Substitutions in a nanobody designed against a DUF2203 family protein

The target is a DUF2203 family protein from the Terrabacteria group.

Target sequence: MAERHYTLEQANAALDWVRERIDRLRTAREGLNDEEAREALHEAGPTNGGGQPGRVVSDAFLEMRNALTELQAMEVVLRDLDRGLVDFPSMRDGREVFLCWEEGEEEIGFWHDLDSGYGGRNPL

Starting nanobody, numbered sequentially rather than by an antibody scheme: QLQLVESGGGLVQAGGSLRLSCTASGSPGLMGWFRQGPGKEREFVAVILWKGGITYYVDSVKGRFTISRDNAKNTLYLQMNSLKSEDTAVYYCAAISIRDGVSFYWGKGTRVTVSS

Folding the sequences together gives this model.
């Protein structure tokens, strides 16, 4: 059982904060993807290989850790980074559920049981 | 869900070497090493991109430590040479999955003690 449970109002109030963390994670991932592409293009070419690419990877790793740790500290579960799929632990009729939000939805409109996921979600 | 298990720690004299290993129960994307010295916060040591091409180290270990990984065995390594007493710490493996759900994982740690 999660240590924090959101009401619908509390979860909706957190969505801007969540969107910011998702954007930070995507930016960090883009940095990693760019370095992979650059490395693949330099297969035959000379390169110093050192400091700058390593710093990009290190900064991305630390930023992803920071953003994920911030989400975890608030009990917010990121299910899918590409979709922006997020679950908030909540209570419904005395049992623990997830309030389910996908980026692009103006506000939270669904919930699901702990084991059912997005495909089993129900309208609020 | 991903489990990380470190090994290879121990007692070693200054100037000596140790090789740490971290075996993952799956195939994480990004992996790295952190350490926590006595009375200190956990600090970054090294990171390696999941394909093994790009690495970065904290300045205090550059030239002495080498991070590597064996993707076939889902194992991360840290070769530590020219050890100093300030390297005494619990060393933690860390991993991030970024494909099928985004989670950060810690290992349980392996203790390294460098005696003078």
């Amino acid at each position: 059982m999660a240590e924090r449970h959101y009401t619908l109002e509390q979860a909706n109030a957190a969505l801007d904060w969540v969107r910011e963390r998702i954007d930070r994670l995507r930016t960090a991932r883009e940095g990693l993807n760019d370095e992979e592409a650059r490395e693949a293009l330099h297969e035959a070419g000379p390169t110093n290989g050192g400091g700058q690419p390593g710093r990009v990877v290190s900064d991305a790793f630390l930023e992803m850790r920071n953003a994920l740790t911030e989400l975890q500290a608030m009990e917010v579960v990121l299910r899918d980074l590409d979709r922006g799929l997020v679950d908030f632990p909540s209570m419904r009729d005395g049992r623990e559920v997830f309030l389910c939000w996908e980026e692009g939805e103006e506000e939270i409109g669904f919930w699901h049981d702990l084991d059912s996921g997005y495909g089993g979600r129900n309208p609020l | 869900q991903l489990q990380l298990v470190e090994s290879g720690g121990g007692l070693v004299q200054a100037g000596g070497s140790l090789r740490l290993s971290c075996t993952a129960s799956g195939s994480p994307g990004l992996m790295g090493w952190f350490r926590q010295g006595p009375g200190k916060e956990r600090e970054f040591v090294a990171v390696i991109l999941w394909k093994g091409g790009i690495t970065y180290y904290v300045d205090s270990v550059k030239g002495r430590f080498t991070i590597s990984r064996d993707n076939a065995k889902n194992t991360l390594y840290l070769q530590m040479n020219s050890l100093k007493s300030e390297d005494t710490a619990v060393y933690y493996c860390a991993a991030i999955s970024i494909r099928d759900g985004v989670s950060f994982y810690w290992g349980k740690g392996t203790r390294v003690t460098v005696s003078s």

Every structure and effect on binding described here comes from computational prediction, not measurement.

Q: What does F104W, in the nanobody's CDR3 loop, do to the starting design?

A: It is predicted to be severely damaging. The binder's F104 lies against F61, R65 and L68 on a target helix, and with tryptophan there is no longer a reliable model of the complex. The double ring may be too large for this site. The starting design remains the current lead.

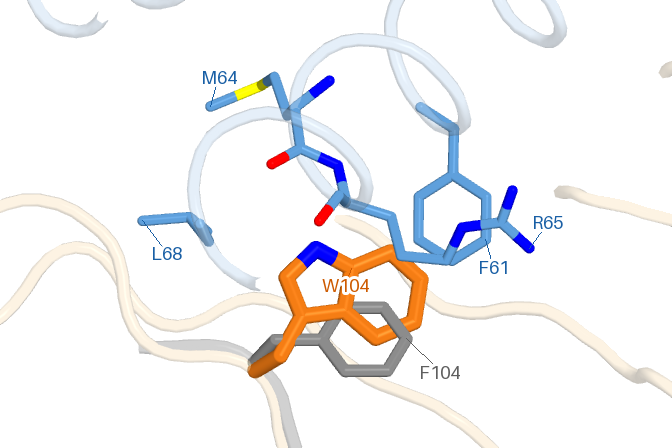
F104W is overlaid on the earlier pose near target F61, M64, R65 and L68, with the old side chain gray, the new one orange and target residues blue. In every panel, a dashed line is a polar contact in that particular model; the discussion ignores those that don't recur across predictions.

Q: How does S103R, at the neighboring position, fare?

A: It brings a large predicted gain. Serine only grazes target L68, whereas arginine rests against target Q72, and the binder's F104 adds contact with target T69. The long side chain and its polar tip plausibly suit the glutamine, extending the interface along the helix. S103R enters the current lead.

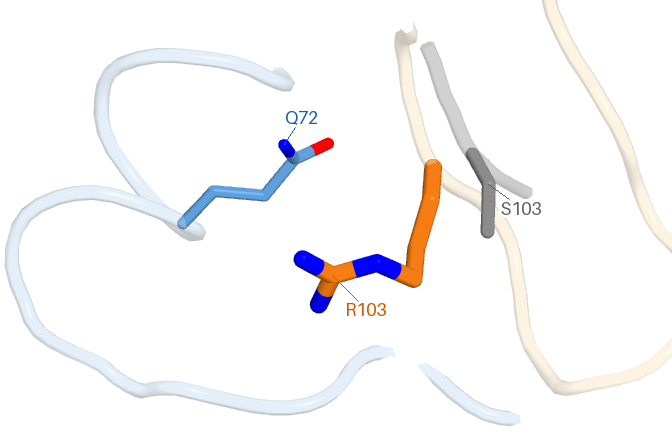
S103R is shown with target Q72.

Q: What follows from K51S in CDR2?

A: This step is predicted to be advantageous, and it is carried forward. Lysine lies against target E36, while serine hardly reaches it. The contacts do not explain the gain, since removing a positive charge beside a glutamate would ordinarily seem unhelpful.

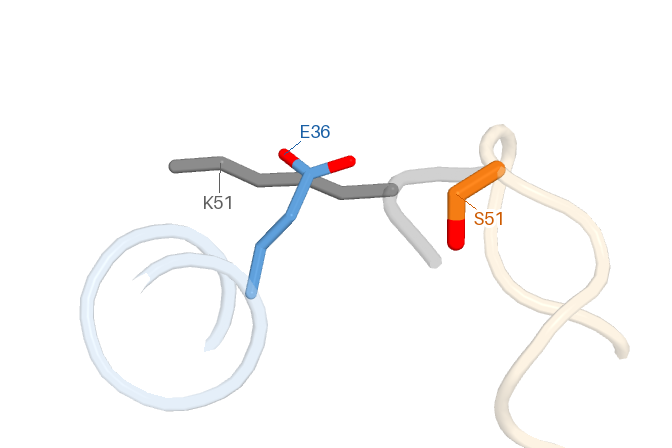
K51S appears beside target E36, with the old binder overlaid on the new pose.

Q: What happens with R103T?

A: The predicted loss is large, so arginine stays. Threonine gives up target Q72 and only brushes L68, much as serine did. The binder's I96 loses target L68, its F104 loses target T69, and its V102 loses a backbone hydrogen bond to target L78. New contacts from binder I98 to target R29 and binder V102 to target L81 do not compensate. Arginine may help position the whole loop.

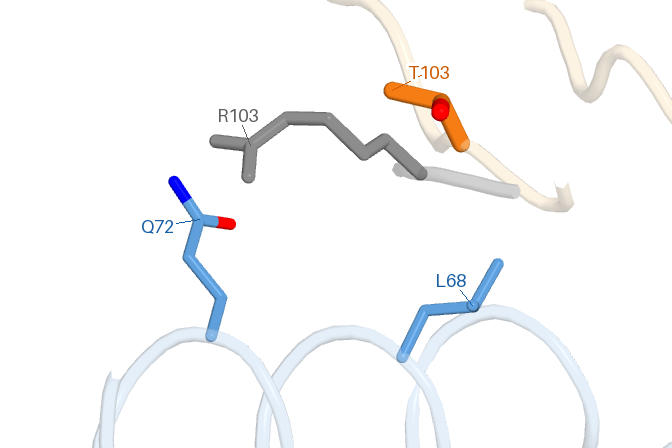
R103T is shown with target L68 and Q72.

Q: How does the current lead respond to V102A in CDR3?

A: The substitution is predicted to be highly damaging. Valine nestles against target L68 and L78, between a helix and a strand, and hydrogen-bonds to L78 backbone to backbone. The alanine variant cannot be placed on the target with confidence. Alanine offers the same backbone groups, so the missing hydrophobic bulk is the likelier cause.

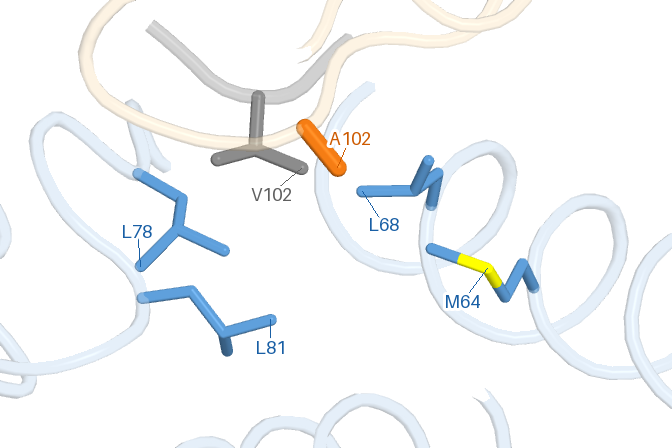
V102A is overlaid on the earlier pose among target M64, L68, L78 and L81.

Q: What is the effect of F104A?

A: A large loss is predicted. The binder's phenylalanine covers target F61, R65, L68 and T69, and takes part in a backbone hydrogen bond with target Q72. With alanine, no dependable binding arrangement emerges. A methyl group presumably cannot replace a ring spread across successive turns of the helix.

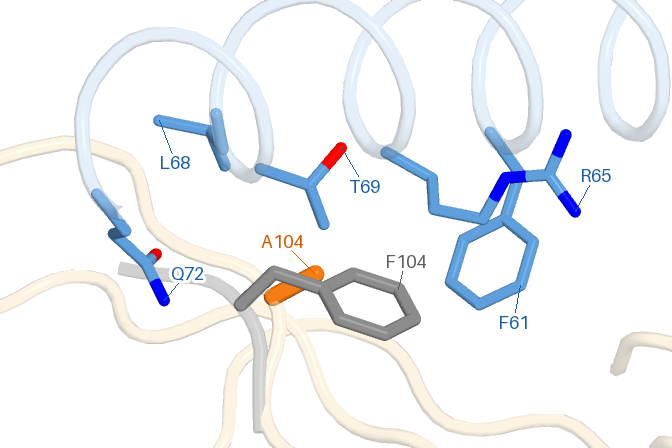
F104A is overlaid on the earlier pose beside target F61, R65, L68, T69 and Q72.

Q: What does G29Y do in CDR1?

A: It yields a predicted gain. Glycine has no consistent partner, while tyrosine reaches target L32 and M64, probably covering additional hydrophobic surface. Elsewhere, binder S51 takes over from W50 in hydrogen-bonding to target E36, and W50 leaves target L32. Binder F44 also meets target F61, and binder V102 meets target D80. G29Y joins K51S and S103R in the current lead.

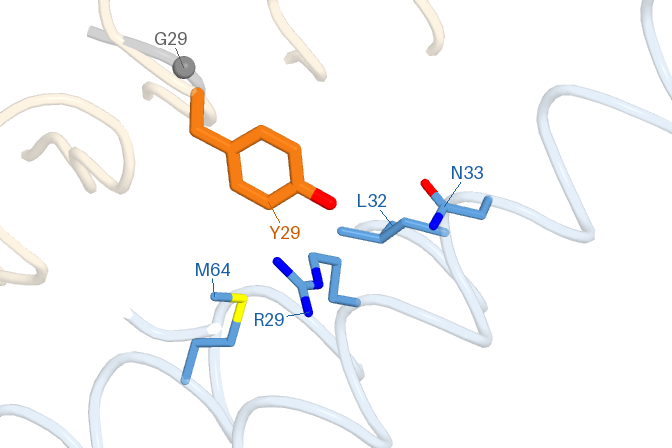
G29Y is shown with target R29, L32, N33 and M64.

Q: How does F104G fare in this design?

A: It is predicted to be strongly damaging, and the position of the bound nanobody becomes uncertain. Glycine removes the entire side chain that lay against target F61, R65, L68 and T69. It may also make CDR3 more flexible, although the alanine result suggests that losing the ring is enough.

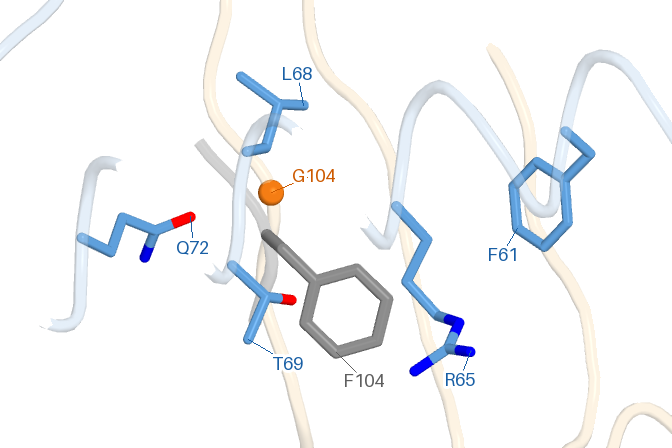
F104G is shown with target F61, R65, L68, T69 and Q72.

Q: What comes of L49N in CDR2?

A: It is predicted to be tolerated, with little net change, and the current lead keeps leucine. Leucine rests on target L32 and E36, whereas asparagine only skims E36 and V57. Binder Y29 gains a hydrogen bond to target N33, binder S51 switches its hydrogen bond from target E36 to E39, and binder I54 meets target E35. These shifts may offset the lost packing, which includes that of binder F44 against target S58 and F61.

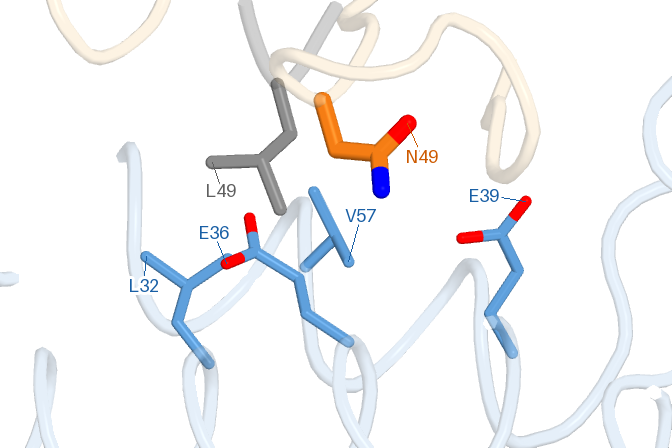
L49N is shown with target L32, E36, E39 and V57.

Q: What about G32V, just after CDR1?

A: This step gives a predicted loss. Valine makes real contact with target F61, which glycine scarcely reaches. However, binder F44 loses target F61 and L62, and binder V47 also loses F61, while binder I54 picks up target E35. The added side chain seems to gain its contact at the expense of its neighbors.

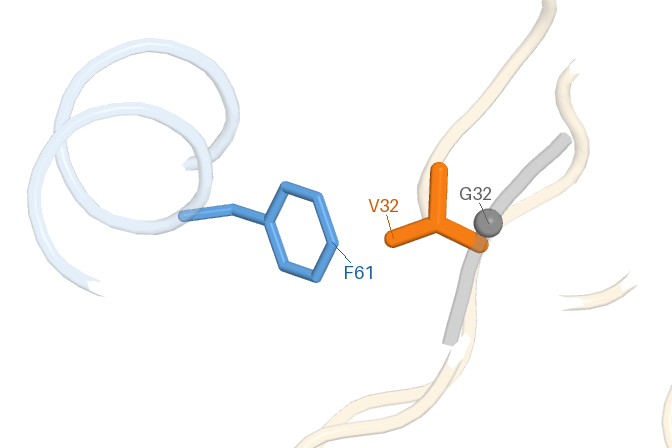
G32V is shown with target F61.

Q: How does L30Y in CDR1 compare with the current lead?

A: It is predicted to be very damaging. Tyrosine keeps leucine's contacts with target L32 and F61 and adds M64. Yet the binder's Y29 loses both L32 and M64, and its F44 loses F61. The adjacent tyrosines may compete for the same patch of target.

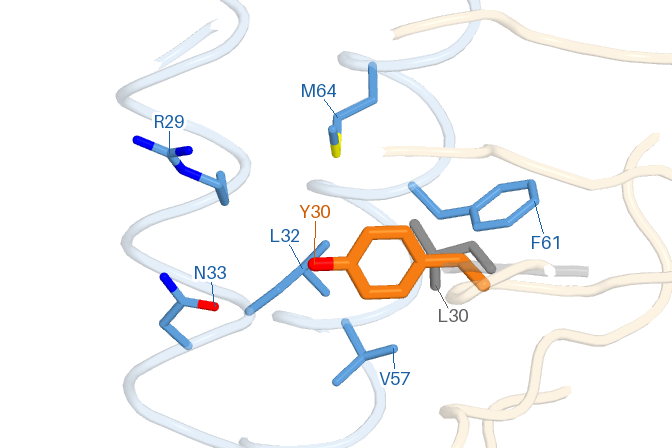
L30Y is shown with target R29, L32, N33, V57, F61 and M64.

Q: What does Y29L do?

A: Predicted binding is essentially unchanged, and tyrosine is retained. Leucine lies against the same target residues, L32 and M64. Together with the glycine comparison, this suggests that the position benefits from a sizeable hydrophobic side chain, without needing an aromatic ring or a hydroxyl.

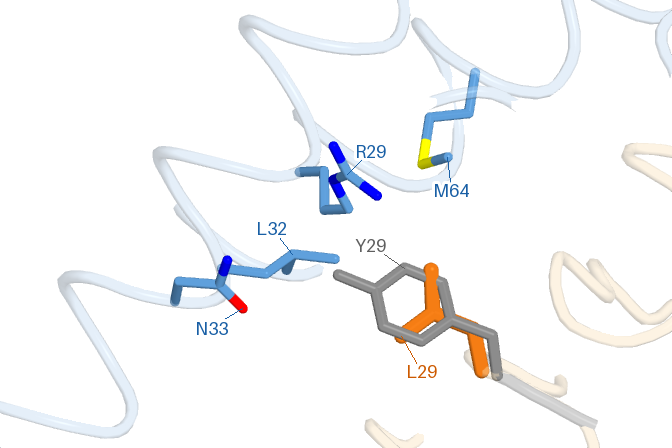
Y29L is shown with target R29, L32, N33 and M64.

Q: What is the result of F104N?

A: The result is a large predicted loss, with no trustworthy model of the complex. Asparagine is smaller and more polar than phenylalanine. Its amide is probably a poor partner for target F61, L68 and the aliphatic stem of R65.

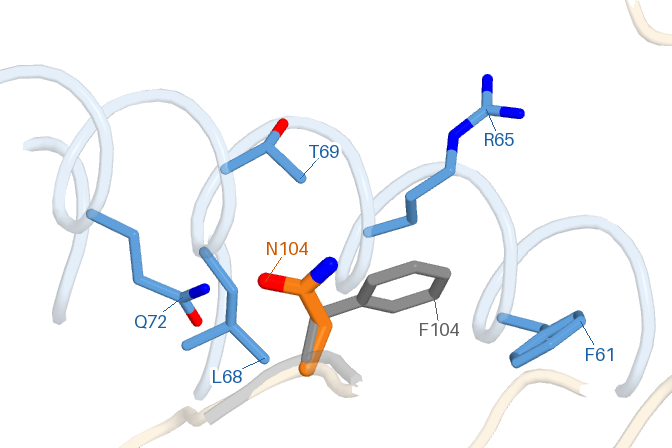
F104N is overlaid on the earlier pose beside target F61, R65, L68, T69 and Q72.

Q: How does L49S fare?

A: It is predicted to be tolerated, leaving the current lead as it is. Like asparagine, serine gives up leucine's packing and only brushes target E36 and V57, and binder F44 again loses target S58 and F61. In exchange, binder Y29 hydrogen-bonds to target N33, and binder W50 and S51 form backbone hydrogen bonds with target E36. Polar contacts appear able to stand in for packing here.

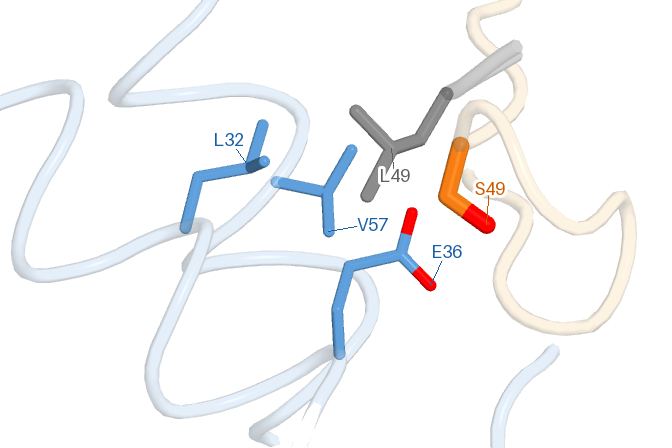
L49S is shown with target L32, E36 and V57.

Q: What happens with I96M, near the start of CDR3?

A: The substitution is predicted to be damaging. Methionine retains isoleucine's contacts with target F61, M64 and L68 and also reaches R65. Binder I54 gains target E35, but binder F104 loses target T69. Compact, branched isoleucine may fit beside F104 better than a longer, more flexible chain.

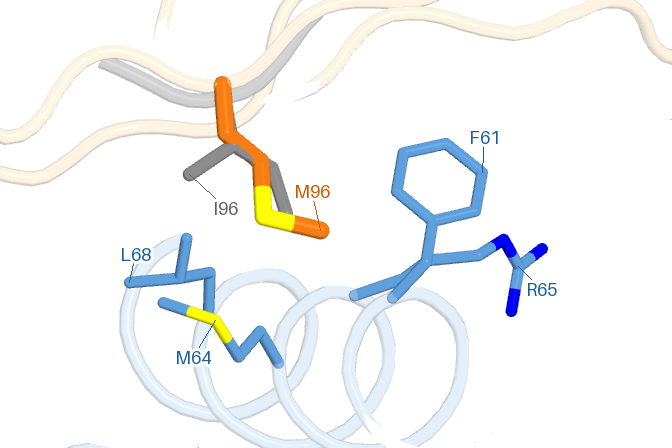
I96M is shown with target F61, M64, R65 and L68.

Q: What does I96Y do at the same position?

A: It causes a large predicted loss, and the nanobody has no well-defined placement on the target. The space that isoleucine fills against target F61, M64 and L68 may be too tight for a rigid ring. That would fit the smaller loss with methionine, which can bend.

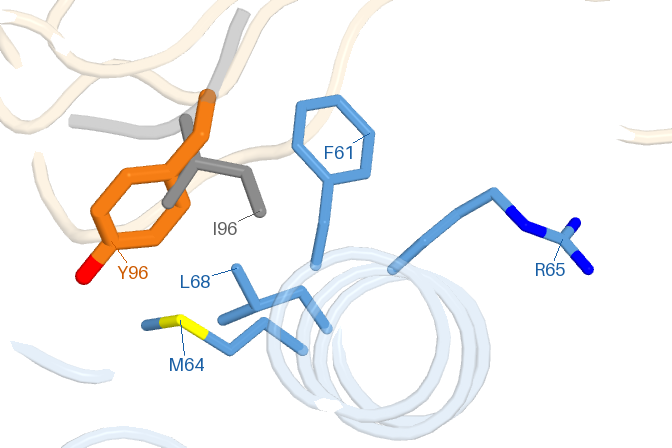
I96Y is overlaid on the earlier pose beside target F61, M64, R65 and L68.

Q: How does the design respond to V102L?

A: A loss is predicted. Leucine preserves the contacts with target L68 and L78 and the backbone hydrogen bond to L78, but trades target D80 and L81 for L25 and M64. Since alanine also does worse, valine's intermediate size and branching close to the backbone seem well matched to this site beside the strand.

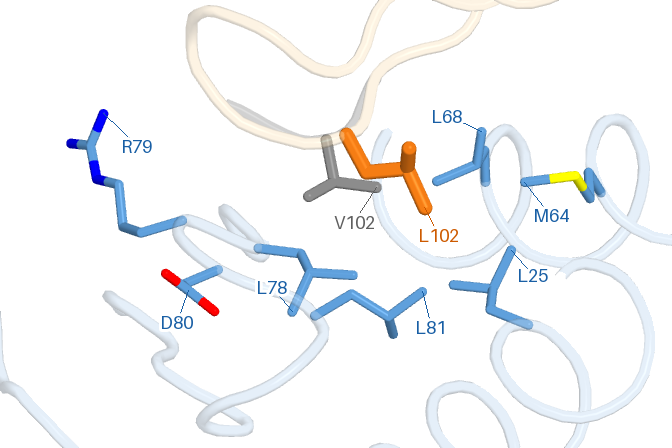
V102L is shown with target L25, M64, L68, L78, R79, D80 and L81.

Q: What follows from F104S?

A: It is predicted to be severely damaging, leaving no reliable bound structure. Small, polar serine is unlikely to cover target F61, R65, L68 and T69 as phenylalanine does. With tryptophan, alanine, glycine and asparagine also far behind, the site appears to select for both hydrophobicity and shape.

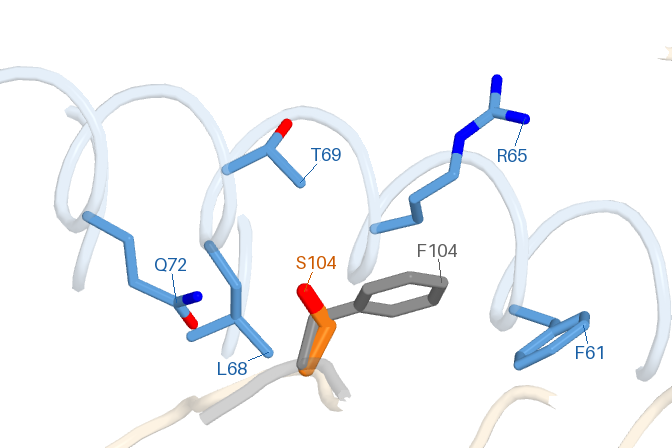
F104S is overlaid on the earlier pose beside target F61, R65, L68, T69 and Q72.

The best design in the series carries G29Y/K51S/S103R. It shows a large predicted gain over the start, and its interface is modelled with confidence.

Final sequence: QLQLVESGGGLVQAGGSLRLSCTASGSPYLMGWFRQGPGKEREFVAVILWSGGITYYVDSVKGRFTISRDNAKNTLYLQMNSLKSEDTAVYYCAAISIRDGVRFYWGKGTRVTVSS

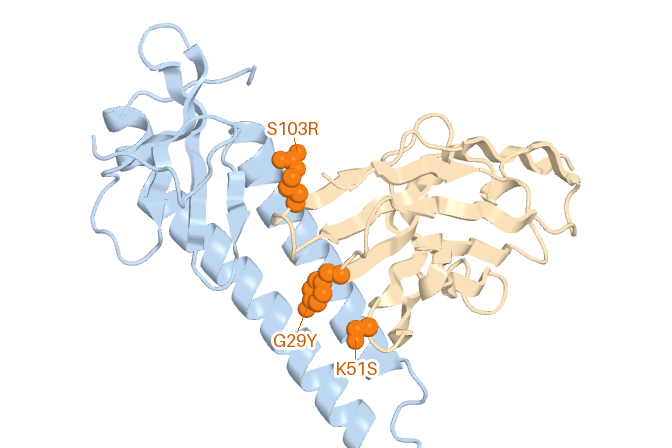
The whole final complex is shown with the target pale blue, the binder pale orange and the side chains of G29Y/K51S/S103R as orange spheres.

The predictions favor a binder that fits closely over the target's hydrophobic helical surface at F61, M64 and L68. In CDR3, they favor phenylalanine at 104, isoleucine at 96, valine at 102 with its backbone paired to target L78, and arginine at 103 to reach target Q72. The binder's F34, F44, V47 and Y56 also line that helix, with Y56 hydrogen-bonded to target R55, though no step tests them.

In CDR1, the predictions prefer tyrosine or leucine at 29 against target L32 and M64, leucine at 30 and glycine at nearby 32. Around target E36 they allow more freedom: binder position 49 accepts leucine, asparagine or serine, while serine is preferred to lysine at 51.

They argue against shrinking binder positions 102, 103 or 104, and against longer or bulkier side chains at 30, 32, 96, 102 or 104. A side chain that touches more of the target can still bring a predicted loss, so each substitution is best judged together with what happens to its neighbors.